Engineer: The target is the energy transducer TonB from Saccharicrinis aurantiacus.

Target sequence: MKNFLLFIYFLAYSSLAYAQADSAYIIVDKVPVLKQNNGKVQKAINKALQYPFADMIAQIEGEVLVSFVITSEGIMSDIEVVEGLTETLNKEALRAVLLLKKWKPGKLDGELVNTRLTIPVHFKLSAEQHDLANKLKPMYSNGKNPLFVLDNKKVNGLSEIEYFNVRSIRVIKGEKATLLFGSDARDGVVVIETKRGTYPQYQMY

Starting minibinder: MDEEEQRFLLELIRKLREKFGDGAEQAAAEIYQYFLFGDGGDKSDFRRFAQRKFQKFPREMRKELRKFLRAILKR

This is the structural model for those sequences.
């Protein structure tokens, strides 16, 4: 008789080892090539990138390093931040990189292989964004807590503005602010309008 | 960067592995990918990245990694 139970253990062990993620090569003869934006990865990222409002106002700049695998079939997998900045910048970097959907796989010794890439996502503010941040920062000085109104809804702080392009910002101070928005506006109101809306049930992807 | 320049830099990475092992290869590969995918328009970001990767390596390895960095920047 055959050792059927040992054979089943061998198959299960082999299947478990096979099911573990295959290693991806970092050094290949030909690196993966993005099929979008004429292969220009940073151009594609910059086109998609949306500067989180809280990070913009805090004037936090720098880069987030995002690592991912391009499989031998040209599919992105195993994406992660390996060197981050803020939680919101990290989430935005991941979102922008995930939009890089079509890839030519890497090649090693004539064969298509899984290739691990690590790329920077650069967060740089324009002069206009710096000017806006400089205008808004004093509203937090001396213990003041301005009210934020985002697309006609009161919000608890800058974190609720994440992932949206800002279309316009207005600052309302004094009695006009409390007249229009009540006592919550005693330190002023920052009224923010977005390009794409902010209702979670309509705008979450 | 053209295909012959890429092959030259990849060969330098392989030589770094042969001399110093997988740690040197990993660092050089990360620097190479940063250059390829990080937009060569701002060399100050690239140099700062490379300096961070070099800091924890022995002097002899850093010397060869700086040669690699100079080879990239000349292209």
């Amino acid at each position: 008789m055959k050792n059927f139970l040992l054979f089943i253990y061998f198959l299960a062990y082999s299947s478990l080892a096979y099911a573990q993620a295959d290693s991806a090569y970092i050094i290949v003869d030909k690196v993966p090539v993005l099929k979008q934006n004429n292969g220009k990865v940073q151009k594609a990222i910059n086109k998609a990138l949306q500067y989180p409002f809280a990070d913009m106002i805090a004037q936090i700049e720098g880069e987030v390093l995002v690592s991912f695998v391009i499989t031998s079939e040209g599919i992105m997998s195993d994406i992660e931040v390996v060197e981050g900045l803020t939680e919101t910048l990290n989430k935005e970097a991941l979102r922008a990189v995930l939009l890089l959907k079509k890839w030519k796989p890497g090649k090693l010794d004539g064969e298509l292989v899984n290739t691990r890439l690590t790329i920077p996502v650069h967060f740089k503010l324009s002069a206009e964004q710096h000017d806006l941040a400089n205008k808004l920062k004093p509203m937090y000085s001396n213990g003041k807590n301005p009210l934020f109104v985002l697309d006609n809804k009161k919000v608890n702080g800058l974190s609720e503005i994440e992932y949206f392009n800002v279309r316009s910002i207005r600052v309302i101070k004094g009695e006009k602010a409390t007249l229009l928005f009540g006592s919550d506006a005693r330190d002023g109101v920052v009224v923010i309008e977005t390009k794409r809306g902010t209702y979670p049930q309509y705008q979450m992807y | 960067m053209d295909e012959e320049e890429q092959r030259f830099l990849l060969e330098l990475i392989r030589k770094l592995r042969e001399k110093f092992g997988d740690g040197a290869e990993q660092a050089a590969a990360e620097i190479y990918q940063y250059f390829l995918f990080g937009d060569g328009g701002d060399k100050s970001d690239f140099r700062r990245f490379a300096q961070r990767k070099f800091q924890k390596f022995p002097r002899e390895m850093r010397k060869e990694l700086r040669k690699f960095l100079r080879a990239i920047l000349k292209r």

Analyst: Every structure and outcome here is a computed prediction, with no experimental confirmation.

Engineer: Does G38N in the binder strengthen or weaken the complex?

Analyst: It strengthens it, in the prediction. Glycine 38, in helix 2, only grazes the target's Q42, P120 and H122. Asparagine supplies a side chain that hydrogen-bonds to H122, which probably explains the gain. This mutant becomes the incumbent.

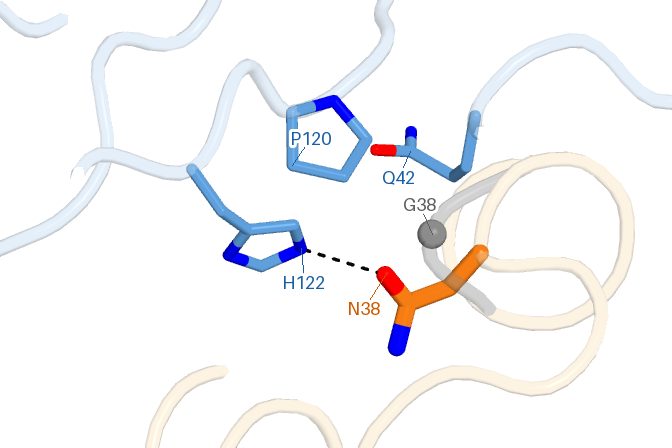
G38N beside target Q42, P120 and H122, with the old side chain gray, the new one orange and target residues blue. Here and below, any dashes link polar atoms that lie close in one sampled model; the text follows the consensus of the predictions, so the two can differ.

Engineer: If we swap in F37Y, does the binder hold on any differently?

Analyst: Not really; predicted binding is about the same. Either ring at this helix 2 position nestles against the target's hydrophobic V31, V41, L117 and I119. Tyrosine's hydroxyl adds a hydrogen bond to the backbone of target P32, without evident benefit. The incumbent stays.

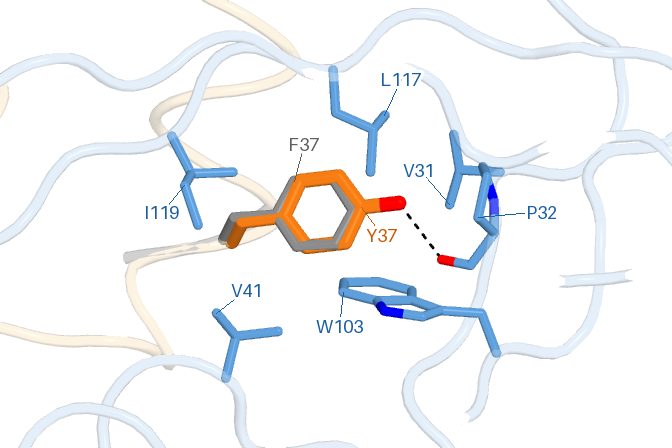
F37Y with target V31, P32, V41, W103, L117 and I119.

Engineer: What is your best estimate for E25R with R52K?

Analyst: Binding weakens greatly, by this estimate. In helix 2, arginine 25 still rests on target I27, but reverses the charge. In helix 3, R52 forms salt bridges with target E63 and E83, while lysine keeps only E83. Either edit could be responsible, and neither is kept.

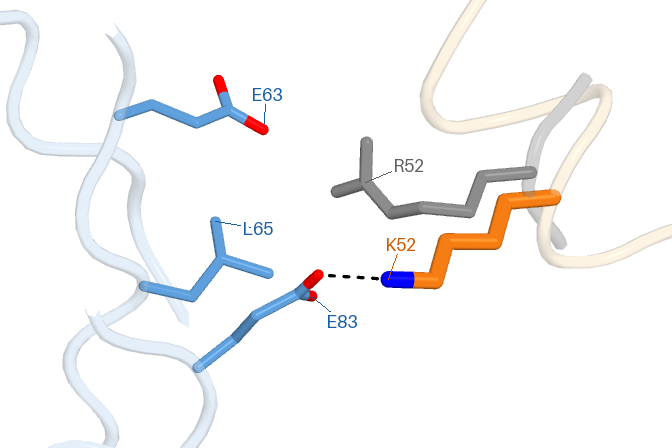
R52K with target E63, L65 and E83.

Engineer: Is binding preserved with L10T, Y34N and F37L?

Analyst: No, it is predicted to fall. Threonine 10, in helix 1, loses leucine's contact with target D29. In helix 2, asparagine 34 gives up tyrosine's hold on target E63, L65 and P120 for T118 and I119, and leucine 37 retains only L117 from the hydrophobic patch. The binder's N38 and D39 also lose hydrogen bonds. Smaller side chains probably fill this surface poorly, so the incumbent stands.

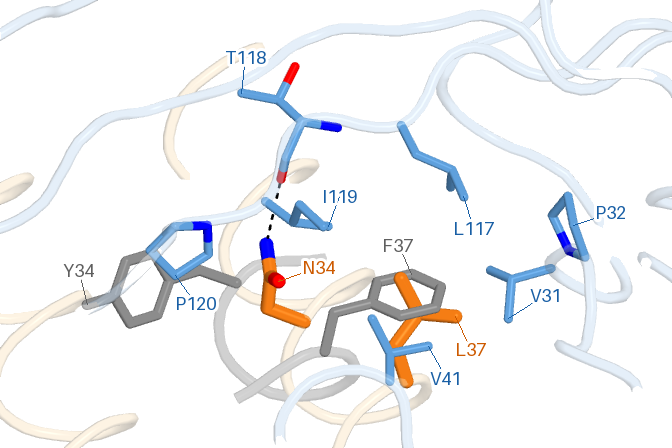
F37L and Y34N with target V31, P32, V41 and L117 through P120.

Engineer: True or false: K56D with R75Q would outperform the incumbent.

Analyst: True, as modelled. Both edits remove positive charge from binder loop positions that have no steady target contact before or after. The binder's N38 gains contact with target P120, but the contacts don't really explain the improvement. Both edits are carried forward.

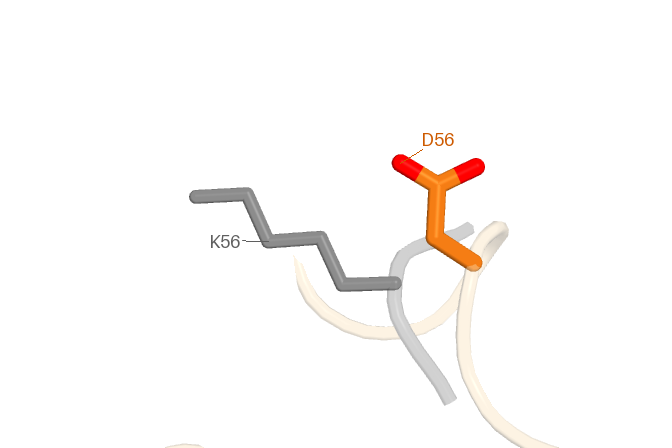
K56D, with no target residue close enough to draw.

Engineer: Do D22K and F49Y strengthen or weaken the complex?

Analyst: Neither, by the prediction. Position 22, in helix 2, stays clear of the target. In helix 3, tyrosine 49 leans on target L65 just as phenylalanine does, with no partner for its hydroxyl. The binder's N38 slips off target P120. The incumbent is unchanged.

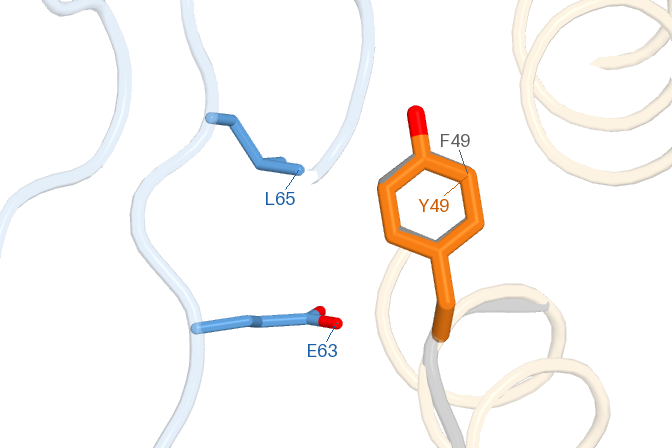
F49Y with target E63 and L65, the old binder laid onto the new pose.

Engineer: With Q26L, A29F and F37Y, does the binder hold on any differently?

Analyst: Yes, it is expected to hold on better. All are in helix 2. Leucine 26 settles against target I26, which glutamine only brushes. Alanine 29 reaches just target I27, whereas phenylalanine spreads across I26, I27, V28 and V31. Tyrosine 37 again bonds to the target's P32 backbone, while the binder's Q33 loses backbone bonds to target I26 and R116. Since F37Y alone made no difference earlier, I suspect the added hydrophobic cover from 26 and 29. All three edits join the incumbent.

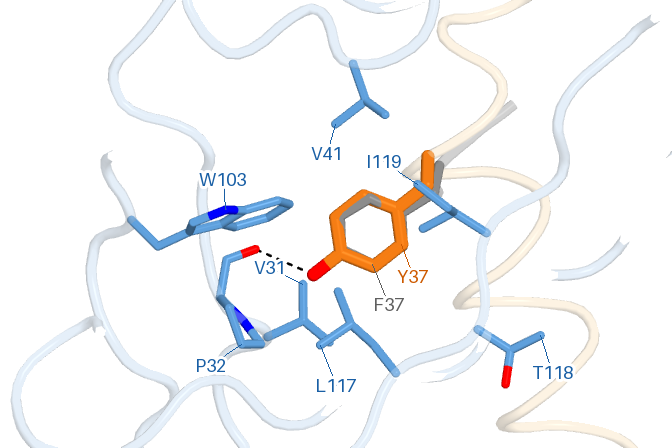
F37Y with target V31, P32, V41, W103 and L117 through I119.

Engineer: Can you estimate the effect of Q33E, Y37W and D45E?

Analyst: A large weakening, by this estimate. Glutamate 33 keeps glutamine's contacts with target L117 and the T118 backbone, but brings a charge beside a hydrophobic patch. Tryptophan 37 reaches target W103 and loses the P32 bond, while the binder's F29 comes away from target V28 and V31. In helix 3, glutamate 45 trades aspartate's salt bridge with target K124 for a hydrogen bond to H122. The causes can't be separated, and the mutant is dropped.

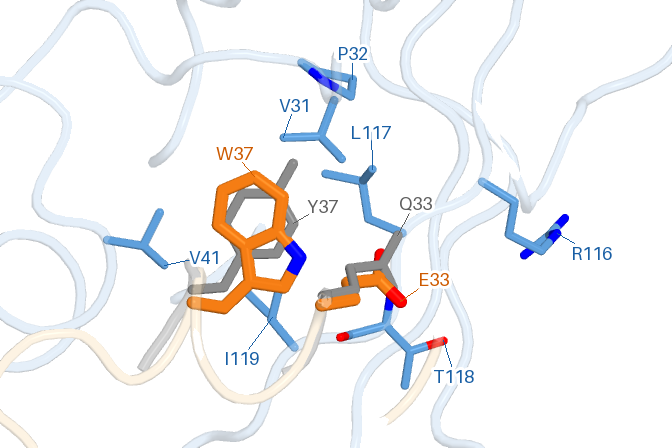
Y37W and Q33E with target V31, P32, V41 and R116 through I119.

Engineer: Does binding survive E3G, F29D and D42T?

Analyst: No, predicted binding drops sharply. Glycine 3, in helix 1, loses the salt bridge to target K30, and threonine 42, in a loop, loses the one to K124. Aspartate 29 still meets target I26 and I27 but abandons V28 and V31. A small, charged group seems a poor match for that greasy stretch. The incumbent remains.

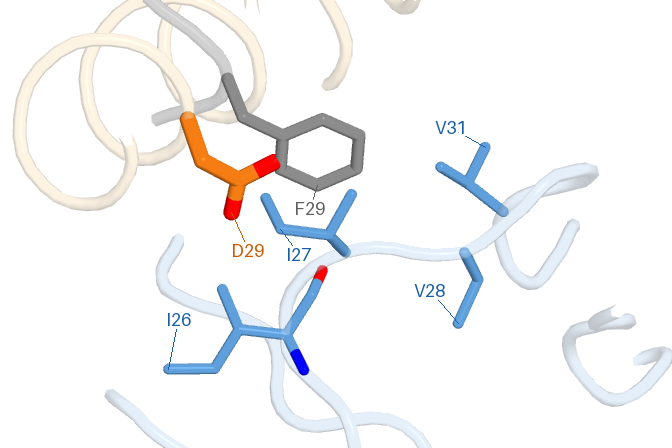
F29D with target I26, I27, V28 and V31.

Engineer: True or false: D42N would beat the incumbent.

Analyst: False, the two tie in the prediction. Neutral asparagine loses the salt bridge to target K124 and finds no other steady partner. That bridge looks dispensable, perhaps because the binder's D45 also pairs with K124. The incumbent keeps D42.

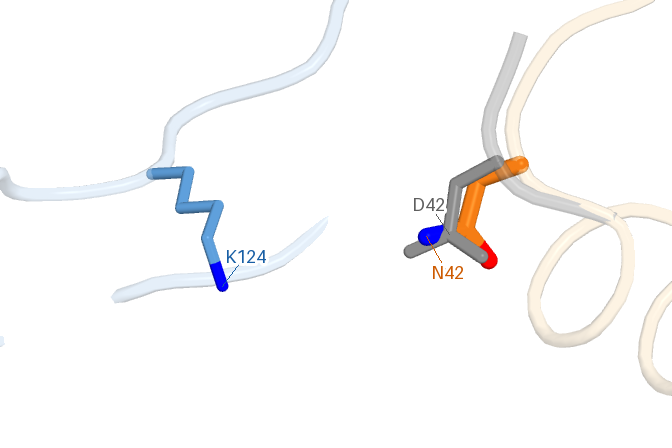
D42N with target K124.

Engineer: Do E25G, F29Y and Y37R make the complex stronger or weaker?

Analyst: Much weaker, as computed, and the mutant has no reliable placement on the target, so its contacts are unknown. Glycine removes the side chain that meets target I27 and may loosen helix 2. The other edits bring a hydroxyl and a positive charge to largely hydrophobic sites. Any of these might matter; none is kept.

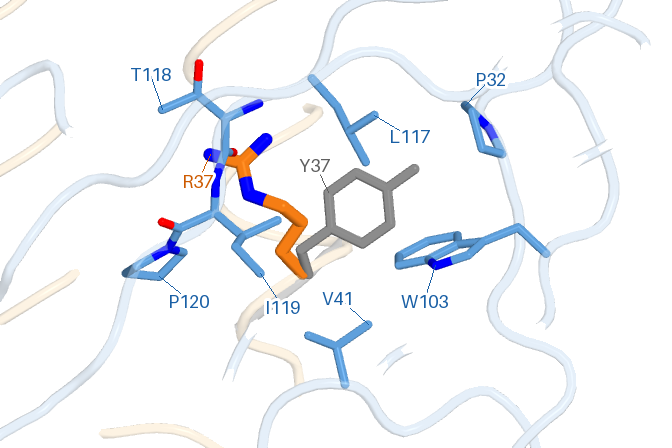
Y37R with target P32, V41, W103 and L117 through P120, the mutant laid onto the earlier design's pose.

Engineer: If we swap in Y34Q and D45I, does the grip change?

Analyst: Yes, the predicted grip is far weaker. Tyrosine 34 hydrogen-bonds to target E63 and lies against P120, whereas glutamine only skims L65 and T118. Isoleucine 45 touches target E63, P120 and H122 but cannot form the K124 salt bridge. The binder's R48 picks up a bridge to E63, evidently not enough to compensate. The incumbent stays.

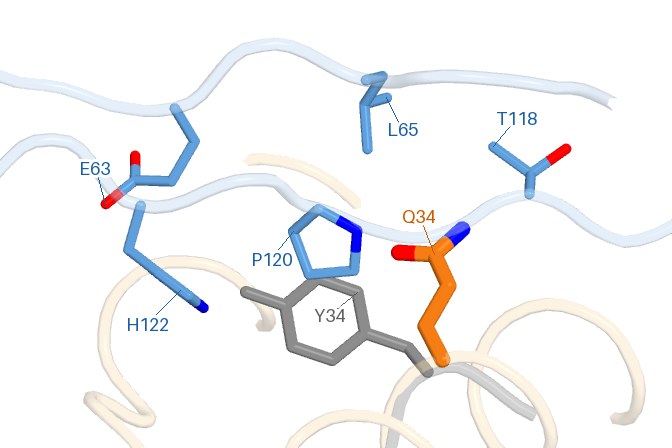
Y34Q with target E63, L65, T118, P120 and H122.

Engineer: What would you estimate for E25F with D39W?

Analyst: Binding weakens greatly, by this estimate, and the binder's position becomes too uncertain to read contacts. In the incumbent, E25 meets target I27, and the loop residue D39 tucks against target K40, V41 and Q42, hydrogen-bonding to the backbone of the latter two. Bulky tryptophan cannot accept those bonds as a carboxylate does, though E25F may contribute too. Both are discarded.

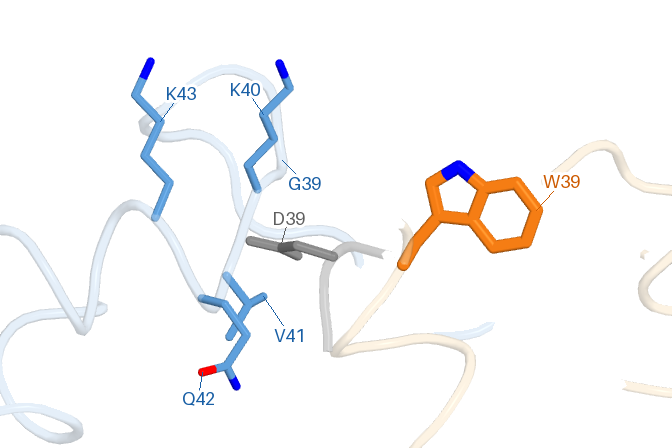
D39W with target G39 through K43.

Engineer: Is binding preserved with F29I and L36Y?

Analyst: No, the modelled loss is large. Isoleucine 29 keeps target I26 and I27 but misses V28 and V31, which suggests that reach matters as well as hydrophobicity. Tyrosine 36, also in helix 2, touches target V31 as leucine does, though its bulk could play a part. A new salt bridge from binder R14 to target D29 doesn't rescue the mutant, so the incumbent holds.

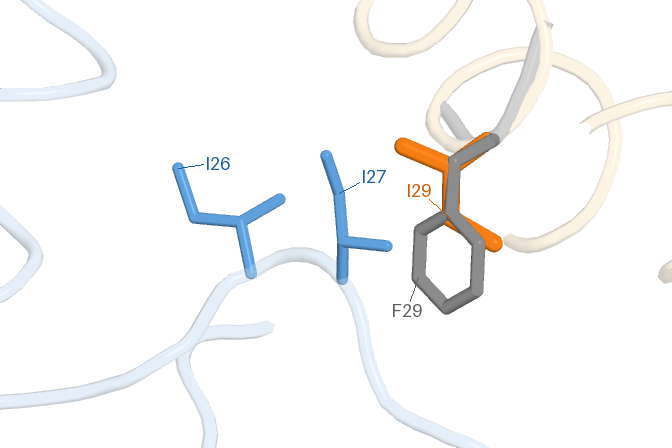
F29I with target I26 and I27, the old binder laid onto the new pose.

Engineer: True or false: E25Y would outperform the incumbent.

Analyst: False, it is predicted to underperform. Tyrosine lies against target I27 as glutamate does, and the binder's Q33 even regains its bond to the target's R116 backbone, so contacts don't explain the loss. Glutamate's charge or its fit to a helix may matter. E25 stays.

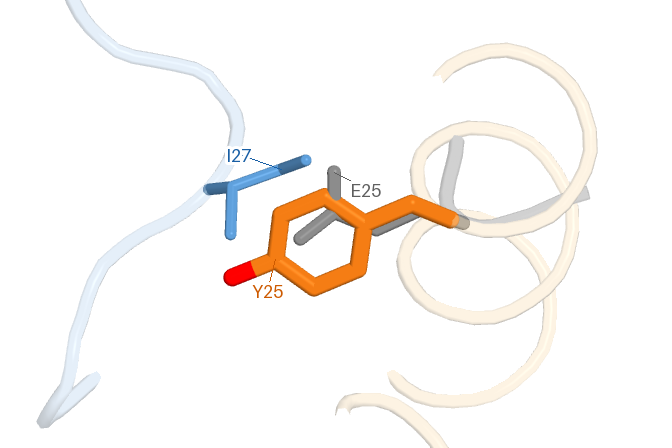
E25Y with target I27.

Engineer: Do E3I and R52K strengthen or weaken the complex?

Analyst: They do neither, as modelled. Isoleucine 3 gives up the salt bridge to target K30, apparently at little cost. In this incumbent R52 pairs only with target E83, and lysine does the same. That casts suspicion on E25R in the earlier pairing, although R52 then also reached E63. Neither edit is adopted.

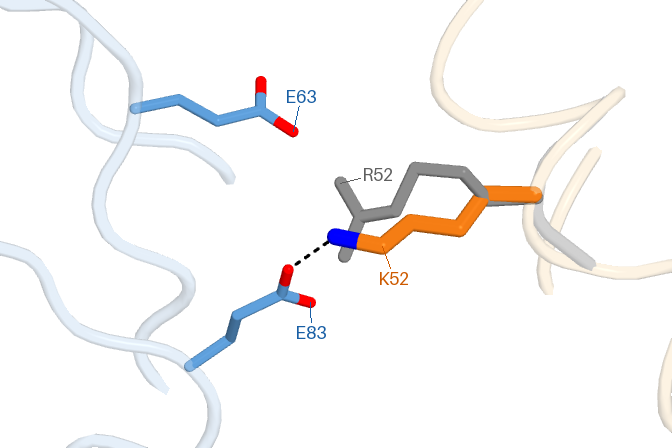
R52K with target E63 and E83.

Engineer: With E25Y, L26V and R52K, does the binder hold on any differently?

Analyst: Yes, it is expected to lose some hold. Tyrosine 25 still meets target I27, and lysine 52 keeps the E83 bridge. The shorter valine 26 leaves target I26 and only grazes I27. E25Y was unfavorable alone, so valine's share is unclear. The incumbent stands.

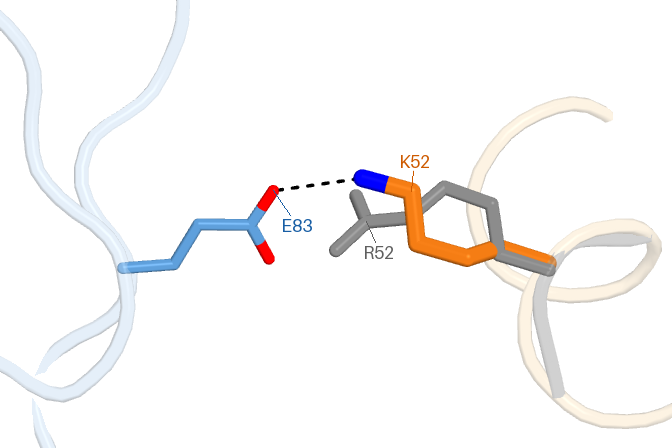
R52K with target E83, the old binder laid onto the new pose.

Engineer: Which design is best overall?

Analyst: The one carrying Q26L, A29F, F37Y, G38N, K56D and R75Q. It is predicted to bind far better than the start, with a confidently modelled interface.

Final sequence: MDEEEQRFLLELIRKLREKFGDGAELAAFEIYQYFLYNDGGDKSDFRRFAQRKFQDFPREMRKELRKFLRAILKQ

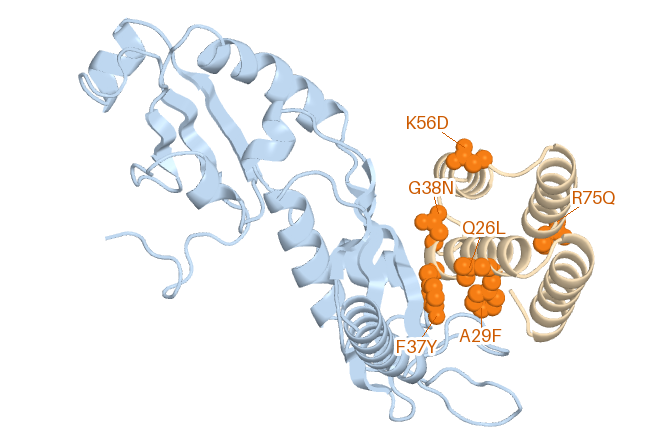
The final complex, with the target pale blue, the binder pale orange and side chains that differ from the start as orange spheres.

Engineer: What does this target want from a binder?

Analyst: The predictions favor a helix 2 that covers its hydrophobic surface: leucine at 26 against target I26, phenylalanine at 29 across I26 through V28 and V31, and phenylalanine or tyrosine at 37 against V31, V41, L117 and I119. Around that core, they favor Y34 bonding to target E63, N38 to H122, Q33 and D39 to the target's backbone, and D45 pairing with K124. Apart from 37 and 38, these preferences rest on combined edits.

Glutamate is favored at binder position 25, where every mutant with a replacement fares worse. Position 49 appears to accept phenylalanine or tyrosine, and 52 arginine or lysine, while the salt bridges from 3 and 42 look expendable. The predictions argue against shrinking or charging the rings at 29 and 37, removing the ring at 34, or adding bulk at 36 and 39, though each of those changes came with other edits.